The target is Apoptosis inhibitor 5: MPTVEELYRNYGILADATEQVGQHKDAYQVILDGVKGGTKEKRLAAQFIPKFFKHFPELADSAINAQLDLCEDEDVSVSL

The starting antibody Fv, with its heavy chain (HC) and light chain (LC) each numbered sequentially, is: VH: QVQLQQSGAELVKPGASVKLSCKASGYSITNQFFYWVKQRPGQGLEWIGEIYAGYETTNFNEKFKSKATLTVDKSSSTAYMQLSSLTSEDSAVYYCTRGPPMAYWGQGTLVTVSA VL: DIQMTQSPASLSVSVGETVTITCRASENIDDELAWYQQKQGKSPQLLVYAADLLGDGVPSRFSGSGSGTQYSLKINSLQSEDFGSYYCQHLGWTSSTFGGGTKLEIK

Modelled complex:
Amino acid sequence: MPTVEELYRNYGILADATEQVGQHKDAYQVILDGVKGGTKEKRLAAQFIPKFFKHFPELADSAINAQLDLCEDEDVSVSL
Amino acid sequence: QVQLQQSGAELVKPGASVKLSCKASGYSITNQFFYWVKQRPGQGLEWIGEIYAGYETTNFNEKFKSKATLTVDKSSSTAYMQLSSLTSEDSAVYYCTRGPPMAYWGQGTLVTVSA
Amino acid sequence: DIQMTQSPASLSVSVGETVTITCRASENIDDELAWYQQKQGKSPQLLVYAADLLGDGVPSRFSGSGSGTQYSLKINSLQSEDFGSYYCQHLGWTSSTFGGGTKLEIK
């Protein structure tokens, strides 16, 4: 499971990508895996997942399922 | 590598508007947050608001909602803040930054509002 | 609105001492807290983000700690270049608030 530091690092990879953000599928997968973490990791994942969604059509189902799981989490869902 | 170059000092009259710019040098990048921060002489930092360039969505400190307008030109990698209906309370240095985290800061733009 | 109460407002210390600055949030902020240093006449510089993660290039004598509503910045073995102002910040996803600042002065 990714740490808060790993979530920020992989977000940075995607945000700083100059071309072909979709080539960084491993970084987006780390962000998706944040939904399996503690409260802090879930909050970051909820914020990071939508920012790059358009760039990863092959992970779209995984991203949608991750966001749905976060919406159902009563301890985390207060911030959408 | 990433640098934020802000526009030059402004001397303006009360009631006028001013538009400040913040150019990110390097690549044309559209997936960034830009933040604006106010600092009056000898005072602390105040968060004005943010714009996410990807969707051009904004969030503001309530204090600045009717004062500041944030825009971005993605083709030039430049963020803008317009301040309207200027008063002496608006005299300050204004910083742009990029994040999260807010690790990259412009050099600041001094705005002086003087009759 | 989240309020950030930073203390002390000023501190007079000598090189080599250890300094702790504190910041209290009005509600739980889930470690969404950053620390900045600002030297006179310069832009702020990030020291710590996410409560305890050092920014790139920040010396290891700086450390952040805390959780919930209580957070601290510690400077071990203060150096002459560490004098200046320090600010905490809650950086949330729709809003942000800075603390009032701490001026760190040479004794």

All the structures and binding outcomes here are computed predictions, and none has been measured.

What happens with serine in place of LC Leu53, in CDR-L2? Predicted affinity is much lower. Leucine packs against the target's Val4 and Glu5, whereas the serine design has no reliable pose. A small polar side chain probably cannot cover that patch of helix. The starting design remains the incumbent, the best so far.

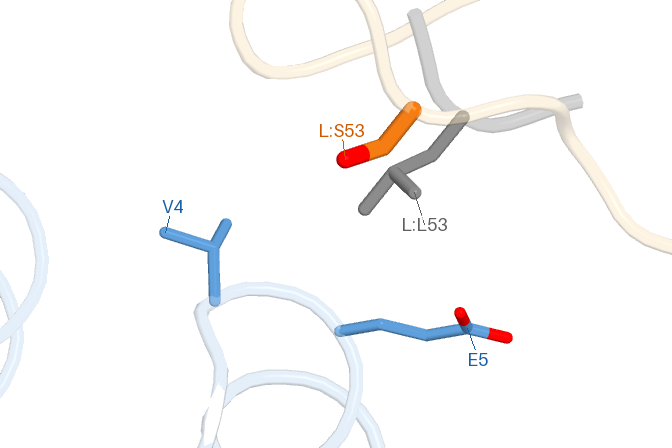
Serine in place of LC Leu53 near the target's Val4 and Glu5, with the old side chain gray, the new one orange and target residues blue. Each close-up shows one of several predicted models, with close polar atoms joined by dashes; the text counts only contacts that most of the models share.

How about isoleucine in place of LC Leu53, together with alanine in place of LC Trp93 in CDR-L3? The result is a large predicted loss, with no convincing pose. Isoleucine is hydrophobic but branches closer to the backbone than leucine, and alanine removes the ring that rests on the target's Gln47. Either change could be responsible, and neither is kept.

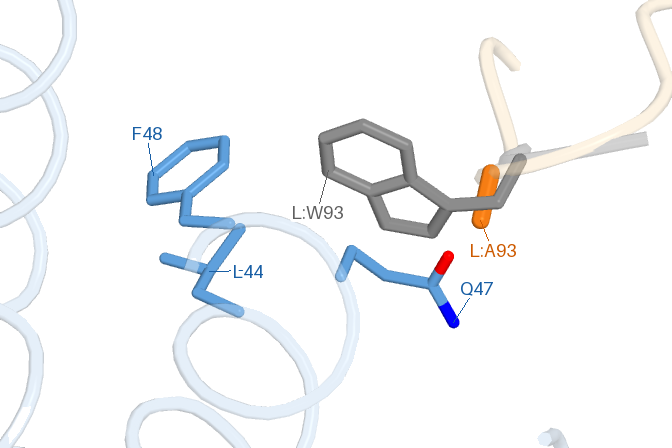
Alanine in place of LC Trp93, overlaid on the earlier pose with the target's Leu44, Gln47 and Phe48.

What does tyrosine in place of HC Arg98, in CDR-H3, do? It is predicted to destabilize the complex severely. Arginine forms a salt bridge with the target's Asp16, which a neutral tyrosine cannot reproduce. No dependable pose emerges, suggesting that the charge pair helps anchor the antibody. Arginine stays.

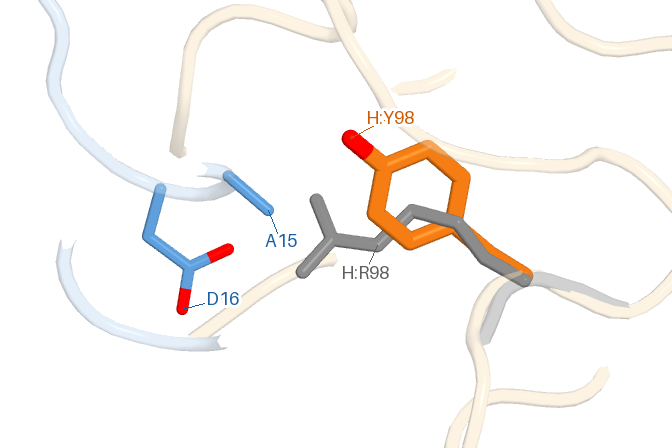
Tyrosine in place of HC Arg98, overlaid on the earlier pose with the target's Ala15 and Asp16.

How does a design fare with valine in place of HC Ile29 and lysine in place of LC Asp31, one change in each chain's first CDR? It is expected to be a far weaker binder, and its pose is uncertain. The isoleucine only grazes the target's Ala17, while the aspartate makes a salt bridge with the target's Lys40. Setting lysine against lysine is the likelier problem, though the pairing prevents a firm verdict. Both changes are dropped.

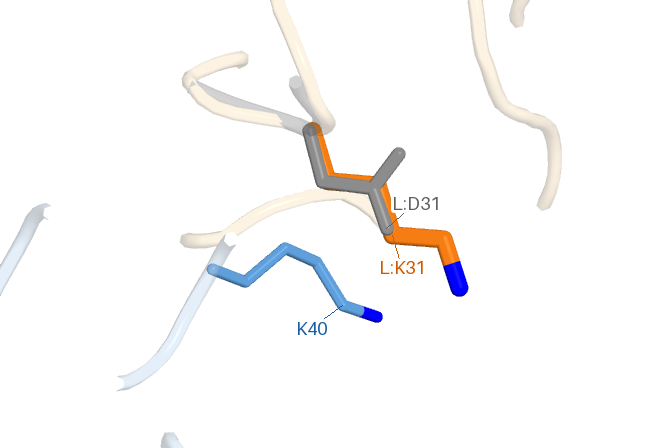
Lysine in place of LC Asp31, overlaid on the earlier pose with the target's Lys40.

What about asparagine in place of LC Asp30 and methionine in place of LC Glu32, both in CDR-L1? Predicted affinity falls sharply. Both original acids form salt bridges with the target's Arg43, and both replacements are neutral. Leaving that arginine without an acidic partner may be why the design finds no settled pose. The incumbent stands.

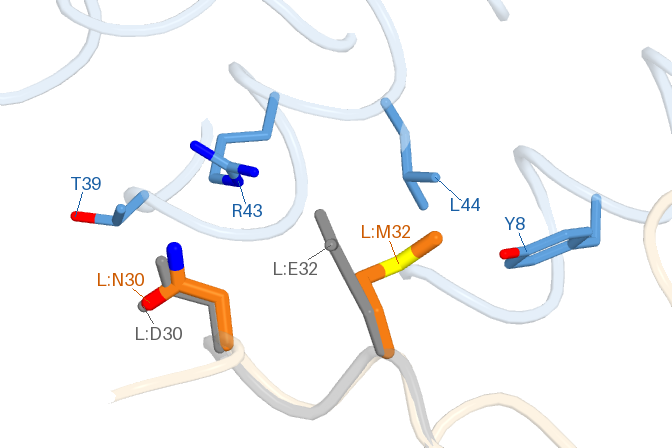
Asparagine in place of LC Asp30 and methionine in place of LC Glu32, overlaid on the earlier pose with the target's Tyr8, Thr39, Arg43 and Leu44.

What comes of histidine in place of HC Tyr52, in CDR-H2, plus alanine in place of HC Arg98? The pair brings a large predicted loss and no trustworthy pose. The tyrosine packs on the target's Lys51 and hydrogen-bonds to its backbone, and the smaller histidine may fit differently. Alanine also removes the salt bridge to the target's Asp16, which might be enough to explain the result. Neither change carries forward.

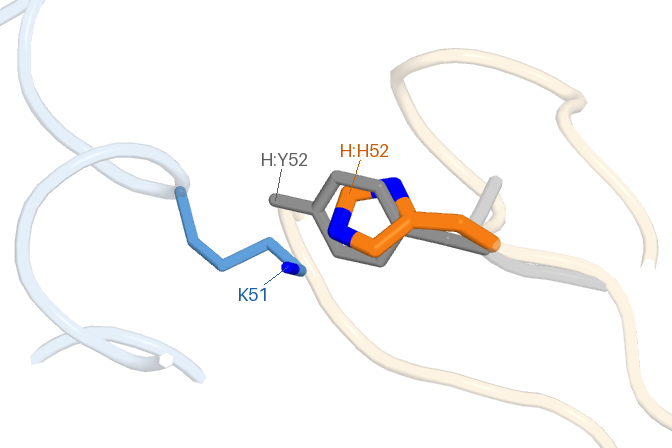
Histidine in place of HC Tyr52, overlaid on the earlier pose with the target's Lys51.

What is the effect of aspartate in place of HC Phe33, in CDR-H1? Predicted affinity is higher. Phenylalanine simply packs against the target's Lys51, but aspartate forms a salt bridge with it and a hydrogen bond with the target's Tyr11. A carboxylate appears to suit this pairing of charge and hydroxyl better than a nonpolar ring. Nearby, HC Asn31 and the backbone of HC Gly54 gain hydrogen bonds to the target's His55 and Lys54, respectively. This design becomes the incumbent.

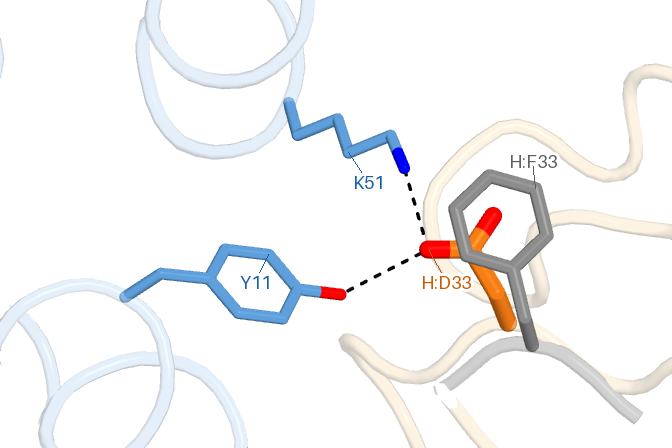
Aspartate in place of HC Phe33, with the target's Tyr11 and Lys51.

How does arginine in place of LC Leu53 fare? It is expected to be a much weaker binder. Arginine trades leucine's packing on the target's Glu5 for a salt bridge to it. HC Tyr55 gains a hydrogen bond to the backbone of the target's Lys51, while HC Gly54 loses its bond to the target's Lys54. Exposed salt bridges compete with water, and this one seems a poor substitute for nonpolar packing. Leucine stays.

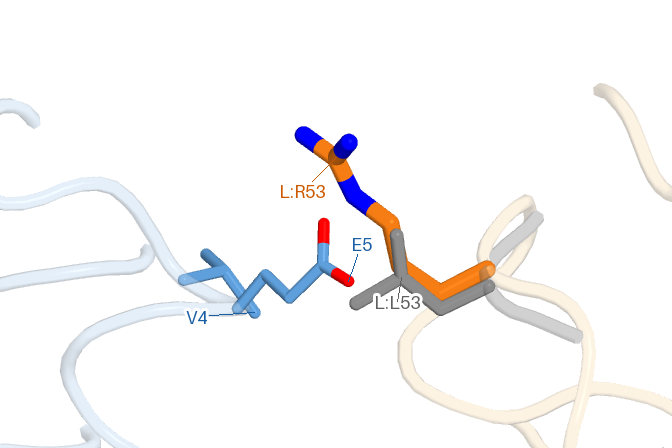
Arginine in place of LC Leu53, with the target's Val4 and Glu5.

What happens with phenylalanine in place of HC Tyr52 and tryptophan in place of LC Asp30? Together they are predicted to stabilize the complex. Phenylalanine still packs on the target's Lys51, though without the backbone hydrogen bond, and HC Asn31 loses its bond to the target's His55. Where aspartate packs on the target's Arg43 alone, tryptophan spreads across Thr39, Arg43 and Asp75. That broader coverage plausibly helps, but the two changes are not separated here. Both enter the incumbent.

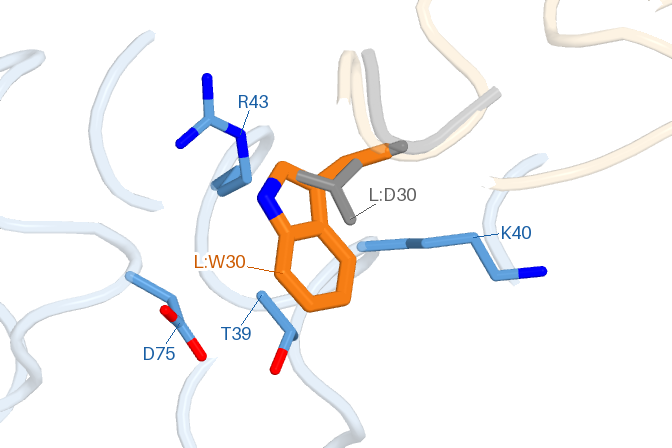
Tryptophan in place of LC Asp30, with the target's Thr39, Lys40, Arg43 and Asp75.

What about glutamine in place of HC Tyr55, in CDR-H2, and methionine in place of HC Pro100, in CDR-H3? Predicted affinity is essentially unchanged. Glutamine keeps the hydrogen bond to the backbone of the target's Pro50 and the packing on Lys51, but no longer packs on Lys54. Methionine meets the same target aromatics as proline: Tyr8, Tyr11 and Phe48. Similar contacts may explain the similar result, and the incumbent holds.

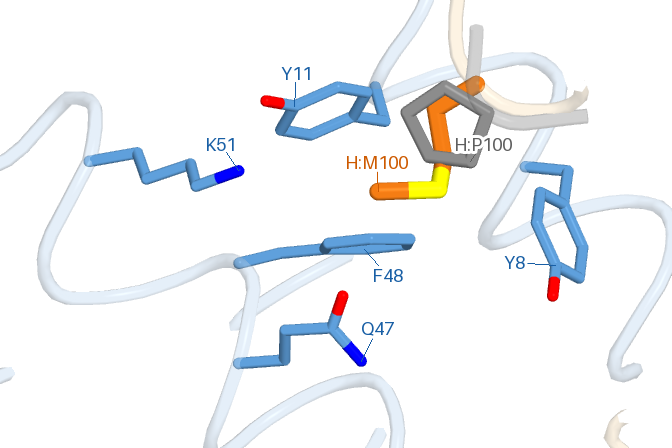
Methionine in place of HC Pro100, with the target's Tyr8, Tyr11, Gln47, Phe48 and Lys51.

What does lysine in place of LC Tyr49, a framework residue, do? It brings a predicted loss. Tyrosine packs against the target's Tyr8, which lysine hardly reaches. HC Pro100 also loses its packing on the target's Tyr8 and Phe48, and HC Gln32 its hydrogen bond to Asp16, although HC Asn31 regains its bond to His55. The tyrosine ring seems to support the neighboring contacts, and it is retained.

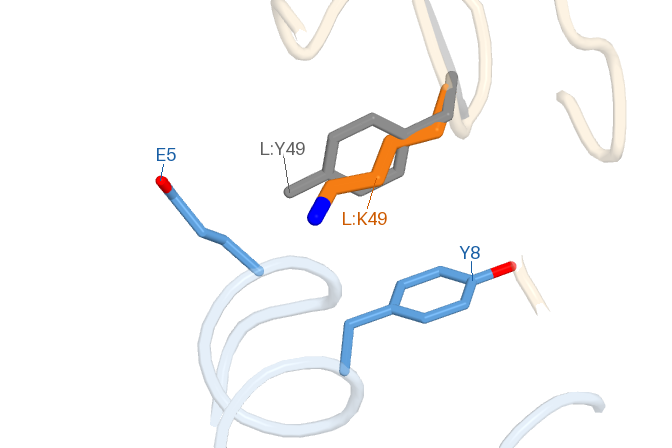
Lysine in place of LC Tyr49, with the target's Glu5 and Tyr8.

How about tyrosine in place of HC Gly54, in CDR-H2, with aspartate in place of LC Trp30? Predicted affinity is lower. Glycine only brushes the target's Lys54, while the new tyrosine packs on His55. Aspartate forms a salt bridge with the target's Arg43 but gives up the packing on Thr39 and Asp75. This fits the idea that tryptophan's breadth matters, though replacing a flexible glycine could carry its own cost. Both changes are set aside.

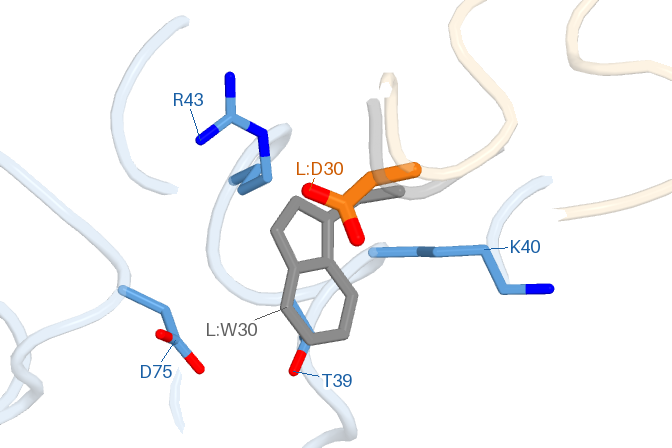
Aspartate in place of LC Trp30, with the target's Thr39, Lys40, Arg43 and Asp75.

What follows from aspartate in place of LC Tyr49? The change is predicted to destabilize the complex. Aspartate still touches the target's Tyr8 and adds a hydrogen bond to it. LC Asp52 and the backbone of LC Ala50 also engage the target's Lys40, and LC Trp30 reaches Val78. These added contacts do not explain the loss, which may reflect the missing ring or the cost of partly burying a charge. Tyrosine stays.

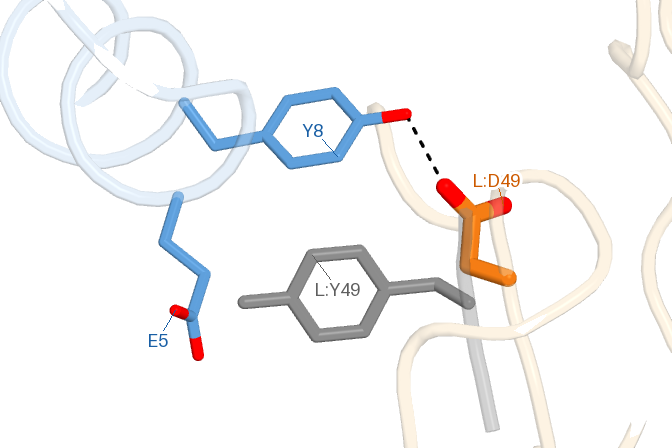
Aspartate in place of LC Tyr49, with the target's Glu5 and Tyr8.

What of aspartate in place of HC Tyr55 alongside histidine in place of LC Tyr49? There is no clear predicted gain or loss. Aspartate makes no lasting contact, giving up tyrosine's hold on the target's Pro50, Lys51 and Lys54, so that hold appears dispensable. Histidine keeps the packing on the target's Tyr8, consistent with a preference for a ring at LC position 49. The incumbent is unchanged.

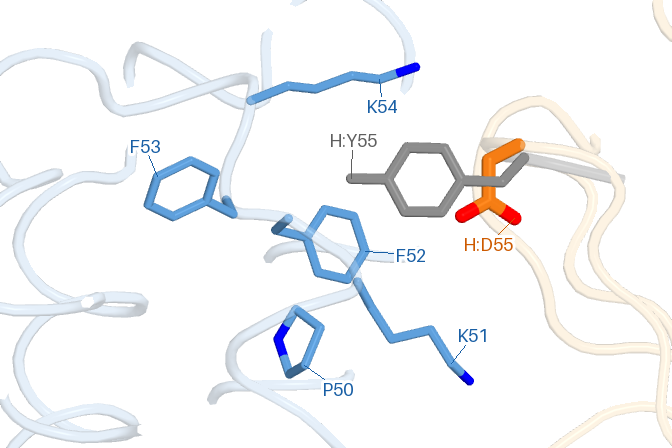
Aspartate in place of HC Tyr55, with the target's Pro50, Lys51, Phe52, Phe53 and Lys54.

How does a design do with tyrosine in place of LC Asp31 and phenylalanine in place of LC Leu53? It is expected to bind about as well as the incumbent. Tyrosine packs on the target's Lys40 without the salt bridge, while phenylalanine covers the target's Val4 as well as Glu5. Each change may be tolerated, or a gain at one site may offset a loss at the other. Neither is adopted.

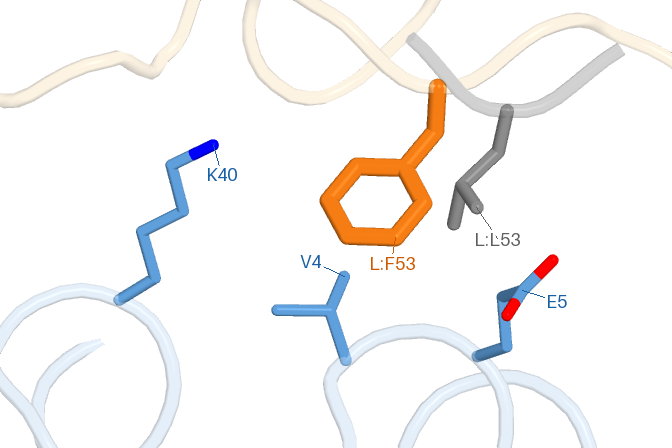
Phenylalanine in place of LC Leu53, with the target's Val4, Glu5 and Lys40.

What happens with proline in place of HC Ser28, in CDR-H1, and asparagine in place of LC Trp93? The result is a predicted gain. Proline extends serine's contact with the target's Thr18 to Glu19, and may stiffen its own loop. Asparagine gives up tryptophan's packing on the target's Ala46, Ser79 and Leu80, but keeps Gln47 and hydrogen-bonds to the backbone of Ser79. HC Thr30, Asn31 and Gly99 gain contacts with the target's Thr18, His55 and Tyr11, respectively, while HC Gln32 loses its bond to Asp16. The credit cannot be divided, and both changes are kept.

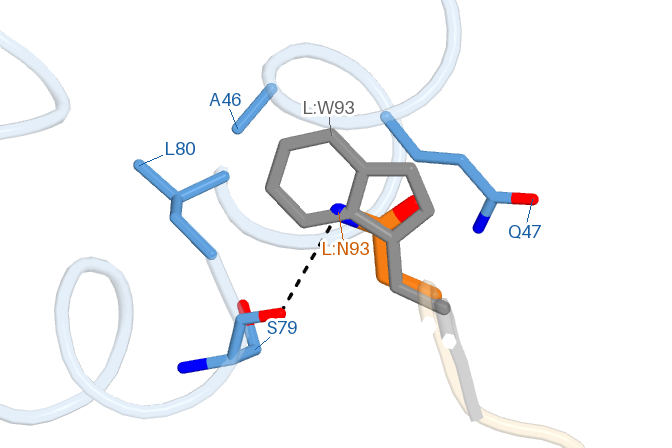
Asparagine in place of LC Trp93, with the target's Ala46, Gln47, Ser79 and Leu80.

That design is the best overall. It carries HC Pro28, Asp33 and Phe52 with LC Trp30 and Asn93, has a confidently modelled interface, and is expected to be a far stronger binder than the start: VH: QVQLQQSGAELVKPGASVKLSCKASGYPITNQDFYWVKQRPGQGLEWIGEIFAGYETTNFNEKFKSKATLTVDKSSSTAYMQLSSLTSEDSAVYYCTRGPPMAYWGQGTLVTVSA VL: DIQMTQSPASLSVSVGETVTITCRASENIWDELAWYQQKQGKSPQLLVYAADLLGDGVPSRFSGSGSGTQYSLKINSLQSEDFGSYYCQHLGNTSSTFGGGTKLEIK

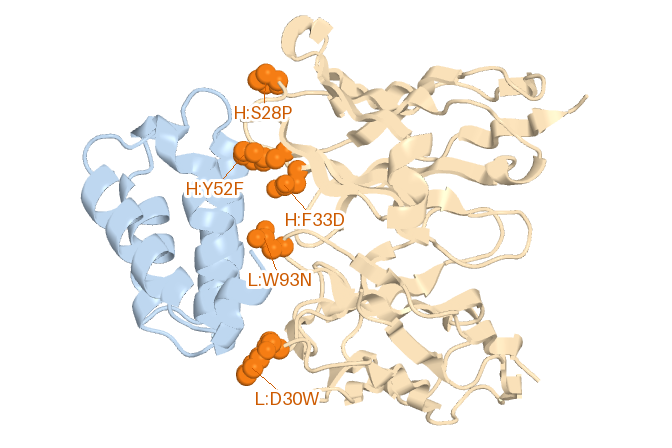
The final complex, with the target pale blue, the binder pale orange and side chains that differ from the start as orange spheres.

For this target, the predictions favor well-placed charges around a patch of nonpolar packing. The charges are aspartate at HC 33 for the target's Lys51 and Tyr11, arginine at HC 98 for its Asp16, and probably an acid at LC 32 for its Arg43. The target's Tyr8, Tyr11 and Phe48 suit a nonpolar side chain at HC 100, with a ring at LC 49 against Tyr8. LC 53 appears to need leucine or phenylalanine over the target's Glu5.

On the evidence of paired changes, the predictions also favor tryptophan at LC 30, phenylalanine at HC 52, proline at HC 28 and asparagine at LC 93, while HC 55 looks permissive. They argue against replacing HC Arg98, neutralizing LC 30 and 32 together, or placing lysine opposite the target's Lys40. They also disfavor serine or arginine at LC 53 and either charge at LC 49, even when the new side chain offers a salt bridge or hydrogen bond.